Interviewer: The target is an archaeal protein annotated as containing a CggR N-terminal DNA-binding domain, and the binder is a nanobody.

Target sequence: MTENRDPVGSLSEDVELLERHISILKTVRENQPVGLIRLSEMTGIPKHRVRYSLKLLEQQGIIHATPDGATVTDRYDGFMNEISRYIDDLAGKIEELRKLL

Starting nanobody: QVQLVESGGRLVQTGGSLRLSCAASGDLSDIDAMGWFRQAPGKEREFVAAIMVNSGNTYYADSVAGRFTISRDNAKNTVALQMNSLKPEDTAIYYCAAAEDVGFKNNIDYWGQGTQVTVSS

Predicted structure:
């Protein structure tokens, strides 16, 4: 049972959230070890949103928070490949949806 | 808006043990890491140990690894440093520290006032 009853609004929010996770994750990969403040500056994403993304990515084992800053783990490449496949599939479904209109 | 208060520093003999405690108060919602630094006379303040709030993972300076253990009590907002096998080189003022950034060693936002640990021969 979903908590969101607006059939349209939550999809856009989920895409925006995914976009933030990907942006932050790639920035960590390119600049590691890197802290919250520098990530916020480089991505333009507010610190509280960066912190949220880092927390979730660490819980999934994709990044590692250390006293020197955030780094990616050996799961990074696999995760990015999974996301790429997921986005490709989603793009196909969105194209089919447009055809129904 | 975070206050840190250390306790437990005292004189101990070489080979002894000591437990430091740090009580944290205020708005802790943005704290990503907590830990300990120390400063011996005539030396710069140096990293001792950290605990990452989200993961609970712990990290130690090479000079204390295997002898010191950092822990955190989330319910009481306290961080402790268990110090075993103490050496005269461990003599220092020990500071509790907290950061609003995962890069704890480079960017400390809050410091305690320090507690003196003296290890005698």
């Amino acid at each position: 049972m979903t908590e969101n009853r607006d059939p349209v609004g939550s999809l856009s929010e989920d895409v925006e959230l995914l976009e933030r996770h990907i942006s932050i994750l790639k920035t960590v990969r390119e600049n590691q070890p890197v802290g919250l403040i520098r990530l916020s500056e480089m991505t333009g994403i507010p610190k509280h949103r960066v912190r949220y993304s880092l927390k979730l990515l660490e819980q999934q084992g994709i990044i590692h928070a250390t006293p020197d800053g955030a780094t990616v783990t050996d799961r990074y490449d696999g995760f990015m490949n999974e996301i790429s496949r997921y986005i490709d599939d989603l793009a196909g479904k969105i194209e089919e949806l447009r055809k129904l209109l | 808006q975070v206050q840190l208060v250390e306790s437990g520093g005292r004189l101990v003999q070489t080979g002894g043990s000591l437990r430091l405690s740090c009580a944290a108060s205020g708005d802790l919602s943005d704290i990503d890491a907590m830990g300990w630094f120390r400063q011996a006379p005539g030396k710069e303040r140096e990293f001792v140990a950290a605990i990452m709030v989200n993961s609970g993972n712990t990290y130690y300076a090479d000079s204390v690894a295997g002898r010191f253990t950092i822990s955190r009590d989330n319910a009481k907002n306290t961080v402790a440093l268990q110090m075993n096998s103490l050496k005269p080189e461990d003599t220092a003022i020990y500071y509790c520290a907290a950061a609003e950034d995962v890069g704890f060693k480079n960017n400390i936002d809050y410091w305690g006032q320090g507690t003196q640990v003296t290890v005698s021969s």

Where do they meet?

Designer: The target offers a helical surface bearing L36, I37, R51, K55 and E58, and two short strands joined by a turn at P67 and D68. Numbering runs sequentially along each chain, with no antibody scheme. The structures are models, so every effect on binding is a prediction rather than a measurement.

Interviewer: Does V102P, in the binder's CDR3, improve recognition of the target?

Designer: No, predicted recognition worsens. In the parent, our best design so far, valine rests against target A65 and G69. With proline, the model cannot place the binder reliably. Proline restricts the backbone and removes its NH, which may disturb the loop's fit.

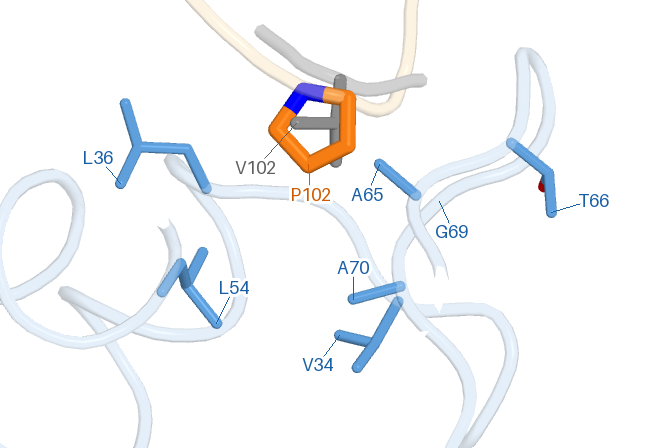
V102P is shown near target L36, A65 and G69, with the old side chain gray, the new one orange and target residues blue. Each close-up shows one of several predicted models, with close polar atoms joined by dashes; a bond that most other predictions lack is treated as absent in the text.

Interviewer: Does Y59I, in CDR2, bind more tightly or more loosely than the parent?

Designer: Far more loosely, by prediction. The tyrosine hydrogen-bonds to the backbone of target A65 and lies against T66 and P67. Isoleucine is hydrophobic but has neither the ring nor the hydroxyl, which may be why no dependable binding arrangement emerges.

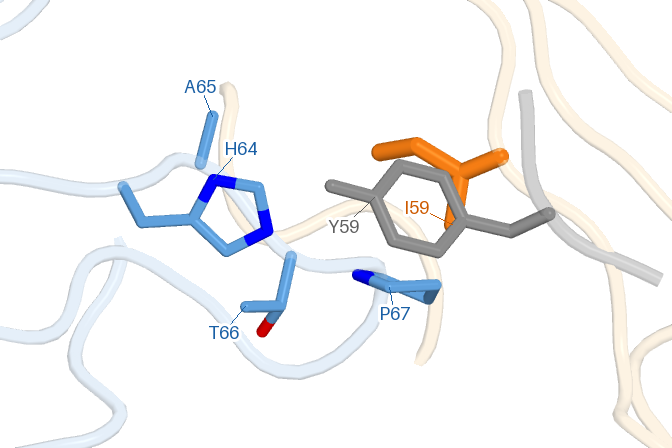
Y59I is shown beside target H64, A65, T66 and P67.

Interviewer: Does F104W, in CDR3, gain or lose affinity?

Designer: It loses predicted affinity. The phenylalanine presses against target P67, and their backbones share a hydrogen bond. Aromatic rings generally pair well with proline, but tryptophan's larger ring system may not fit here. Its placement is too uncertain to confirm that.

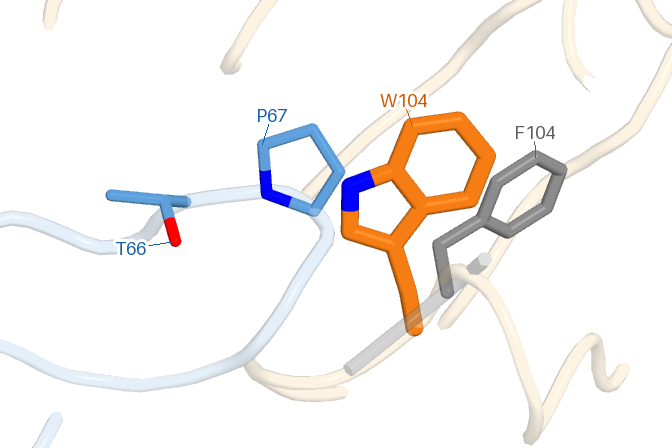
F104W is shown with target T66 and P67.

Interviewer: Back at binder position 59, does Y59R improve recognition?

Designer: No, computed recognition falls sharply. Arginine can donate hydrogen bonds, but its flexible, charged side chain is probably a poor substitute for a rigid ring that covers target T66 and P67 while aiming a hydroxyl at A65. The model finds no convincing fit.

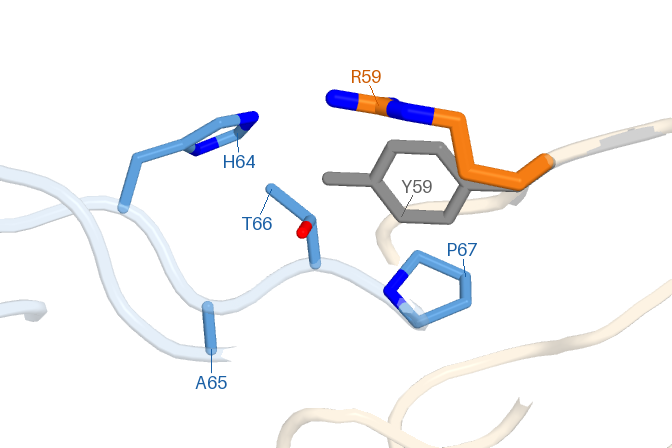
The Y59R variant is laid onto the earlier design's pose, near target H64, A65, T66 and P67.

Interviewer: Is binding tighter or looser with D101M, in CDR3?

Designer: Looser, the prediction says. The aspartate nestles against target G35 and L36 and hydrogen-bonds to the L36 backbone. A short carboxylate suits exposed backbone NH groups at the start of a helix. Methionine probably cannot fill that role, and the binder's position becomes uncertain.

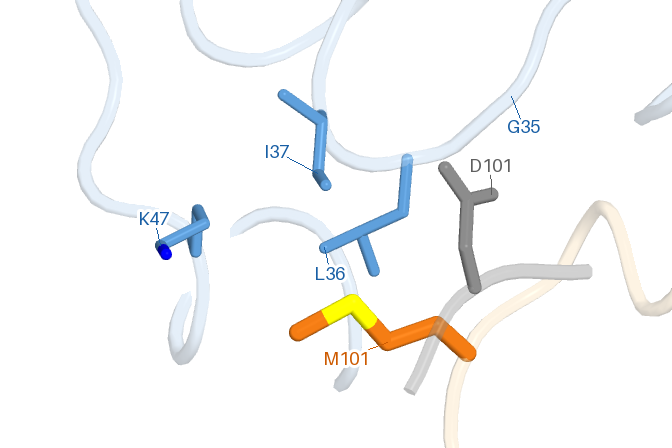
D101M is shown near target G35, L36, I37 and K47.

Interviewer: What does M52L, in CDR2, do to affinity?

Designer: It lowers the expected affinity. Methionine lies along target A65, T66 and P67, while the leucine design has no trustworthy placement. Both are hydrophobic, so I suspect shape: an unbranched, flexible chain may follow this strand better than a branched one.

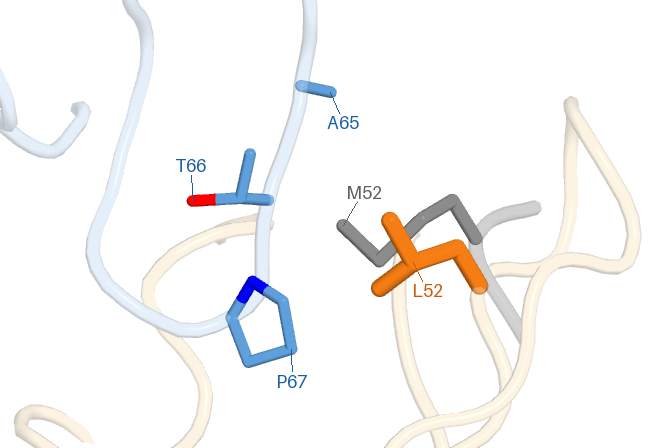
M52L is shown alongside target A65, T66 and P67.

Interviewer: Does Y59E improve recognition?

Designer: No, modeled recognition worsens, and the complex is poorly defined. Glutamate offers little to replace the ring against target T66 and P67, and it cannot normally donate a hydrogen bond as the tyrosine hydroxyl can. Either loss could contribute.

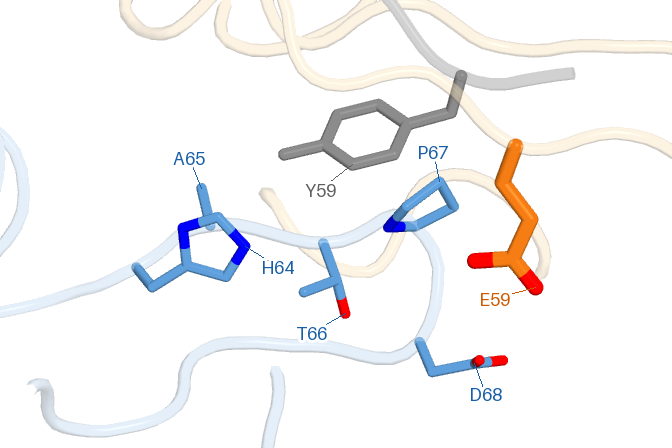
Y59E is shown with the target stretch from H64 to D68.

Interviewer: And Y59K: tighter or looser?

Designer: Much looser in the prediction, with no reliable arrangement to inspect. Lysine has length and a hydrogen-bond donor, but no flat face for target P67. Since neither charge nor hydrophobic isoleucine replaces tyrosine, I infer that its ring and hydroxyl are what suit this spot.

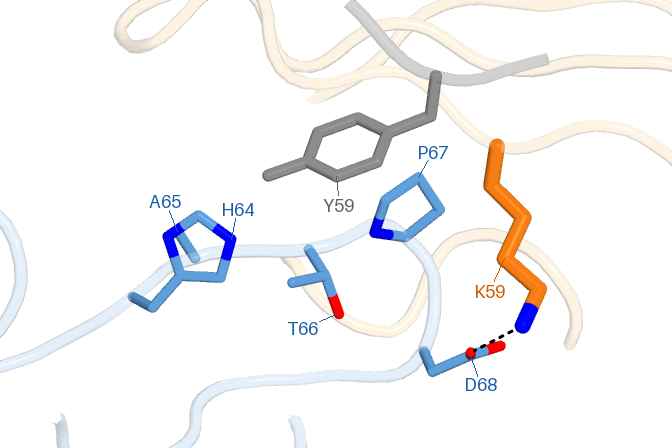
Y59K is shown near target H64, A65, T66, P67 and D68.

Interviewer: Does D32S, in CDR1, gain or lose affinity?

Designer: Neither; predicted affinity is about the same. Aspartate sits against target R51 and forms a salt bridge with it, whereas serine only grazes it. That bridge appears dispensable, perhaps because binder D30 also pairs with R51. The parent keeps its aspartate.

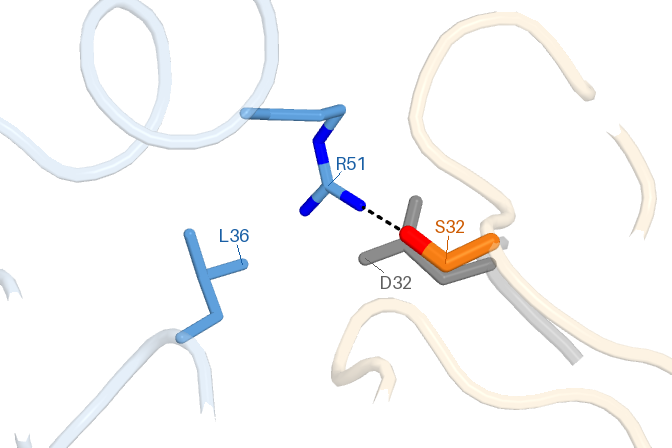
D32S is shown beside target L36 and R51.

Interviewer: Does Y59S improve recognition?

Designer: No, it is predicted to worsen, and the binder's placement is doubtful. Serine retains a hydroxyl, but is probably too short to reach target A65 or cover T66 and P67. The parent's contacts don't explain why serine and glutamate cost less than the other replacements.

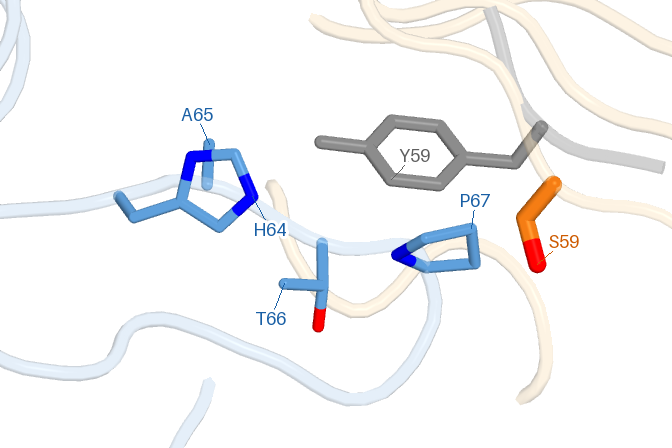
Y59S is shown with target H64, A65, T66 and P67.

Interviewer: Does A50L, in CDR2, tighten or loosen binding?

Designer: It loosens computed binding greatly. Alanine only brushes target P67, and with leucine no credible complex emerges. A light contact need not mean spare room: the added bulk may crowd P67 or the binder's own neighboring side chains.

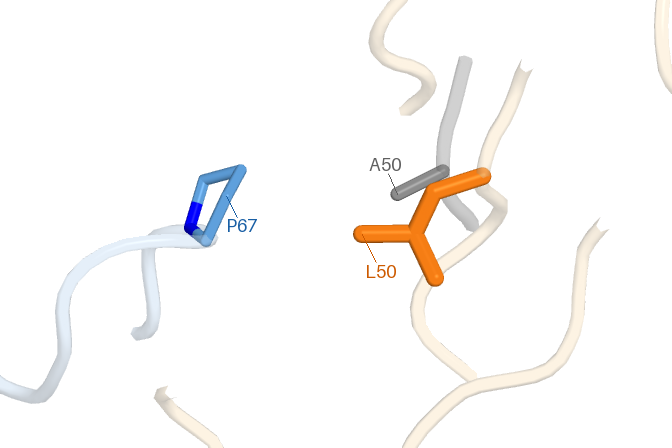
A50L is shown next to target P67.

Interviewer: What happens to affinity with N106I, in CDR3?

Designer: It makes a large predicted gain, and this design becomes the parent. Asparagine just grazes target D68, and isoleucine lightly touches both P67 and D68. Such faint contacts don't explain so large an effect. The branched, hydrophobic side chain might steady CDR3, but that is conjecture.

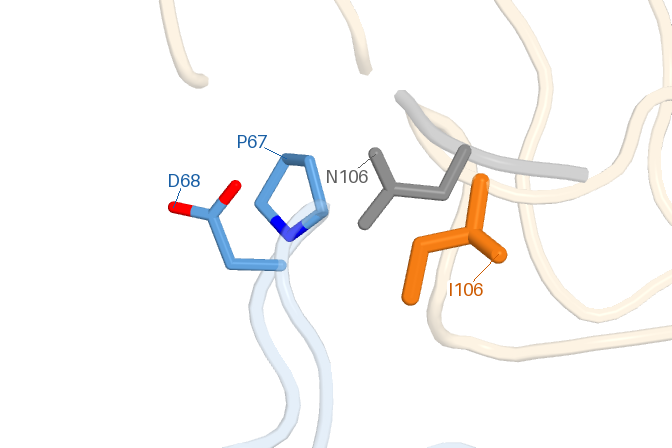
N106I is shown near target P67 and D68.

Interviewer: With N106I carried forward, does D30N, in CDR1, improve recognition?

Designer: No, predicted recognition worsens. Aspartate lies against target R51, with a salt bridge and a hydrogen bond from its own backbone. Asparagine stays against R51 but loses both bonds. The two side chains are similar in size, so the negative charge probably matters here.

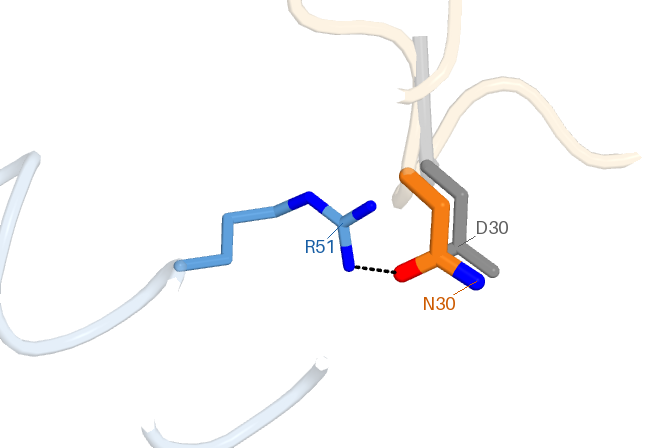
D30N is shown with target R51.

Interviewer: Is D32L a tighter or looser binder than the parent?

Designer: Looser, as modeled. Leucine contacts target R51 and K55 but gives up the R51 salt bridge. Elsewhere, the backbone of binder S29 gains a hydrogen bond to target K55, binder S55 gains one to target E58, and binder V102 meets target A70. More contacts evidently need not help. Serine loses the same bridge without penalty, so leucine's hydrophobic bulk beside charged residues is the likelier cause.

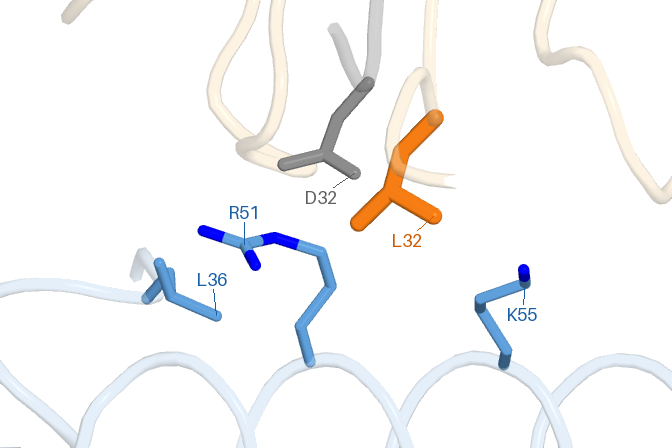
D32L is shown among target L36, R51 and K55.

Interviewer: Does E100I, in CDR3, gain or lose affinity?

Designer: It loses a great deal of predicted affinity, and the model no longer settles on a fit. Glutamate hydrogen-bonds to target R51 through its backbone, which isoleucine also has, so that contact alone doesn't explain the loss. Branching may distort the loop, or negative charge near R51 may help.

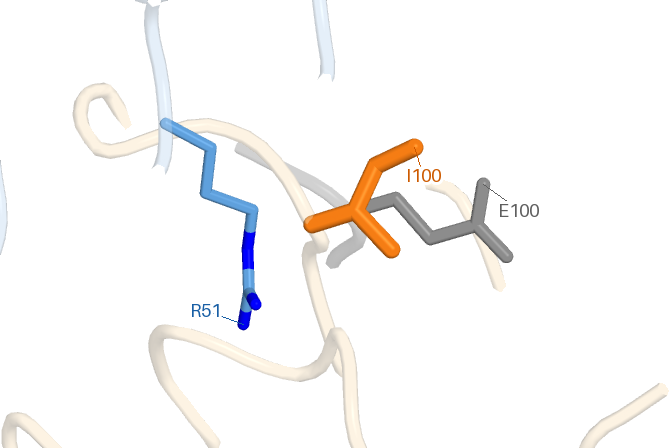
E100I is shown beside target R51.

Interviewer: Does G103A, in CDR3, improve recognition?

Designer: Yes, predicted recognition improves, and the change is kept. Glycine lightly touches target T66, P67 and G69, and alanine extends those light contacts to G35 and D68. Binder D101 also gains a hydrogen bond to the backbone of target I37. The methyl group may fill a small gap or stiffen the loop in a useful shape.

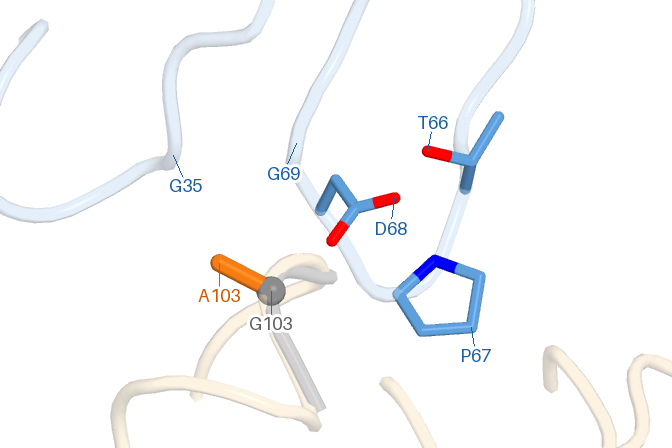
G103A is shown among target G35, T66, P67, D68 and G69.

Interviewer: Which design is best overall?

Designer: The one carrying N106I and G103A. It is predicted to bind far better than the starting nanobody, and its interface is modeled with confidence.

Final sequence: QVQLVESGGRLVQTGGSLRLSCAASGDLSDIDAMGWFRQAPGKEREFVAAIMVNSGNTYYADSVAGRFTISRDNAKNTVALQMNSLKPEDTAIYYCAAAEDVAFKINIDYWGQGTQVTVSS

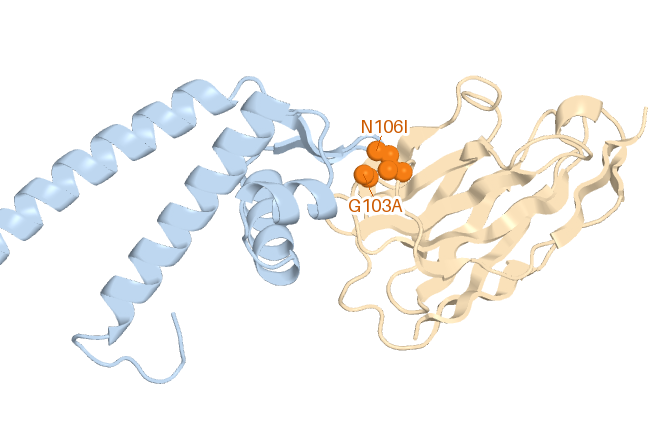
The final complex is shown with the target pale blue, the binder pale orange and the side chains that differ from the start as orange spheres.

Interviewer: What does this target want from a binder?

Designer: The predictions favor a close fit around the target's P67 turn. On the binder, that means tyrosine at 59, which in the final model hydrogen-bonds to target H64 as well as A65, along with flexible methionine at 52, valine at 102, phenylalanine at 104 and a small residue at 50. The backbones of binder F104 and K105 bond to P67, and K105 pairs with target D68, though that lysine is never varied.

On the helical side, they favor aspartate at binder 30 and glutamate at 100 for target R51, and aspartate at 101 for the backbone of target L36 and I37. Binder 32 accepts aspartate or serine.

The predicted gains come from alanine at binder 103 and isoleucine at 106, both only lightly touching the target. The models argue against replacing binder Y59, adding bulk at 50 or 104, putting leucine at 52 or proline at 102, neutralizing D30, or trading the acids at 32, 100 and 101 for hydrophobic side chains.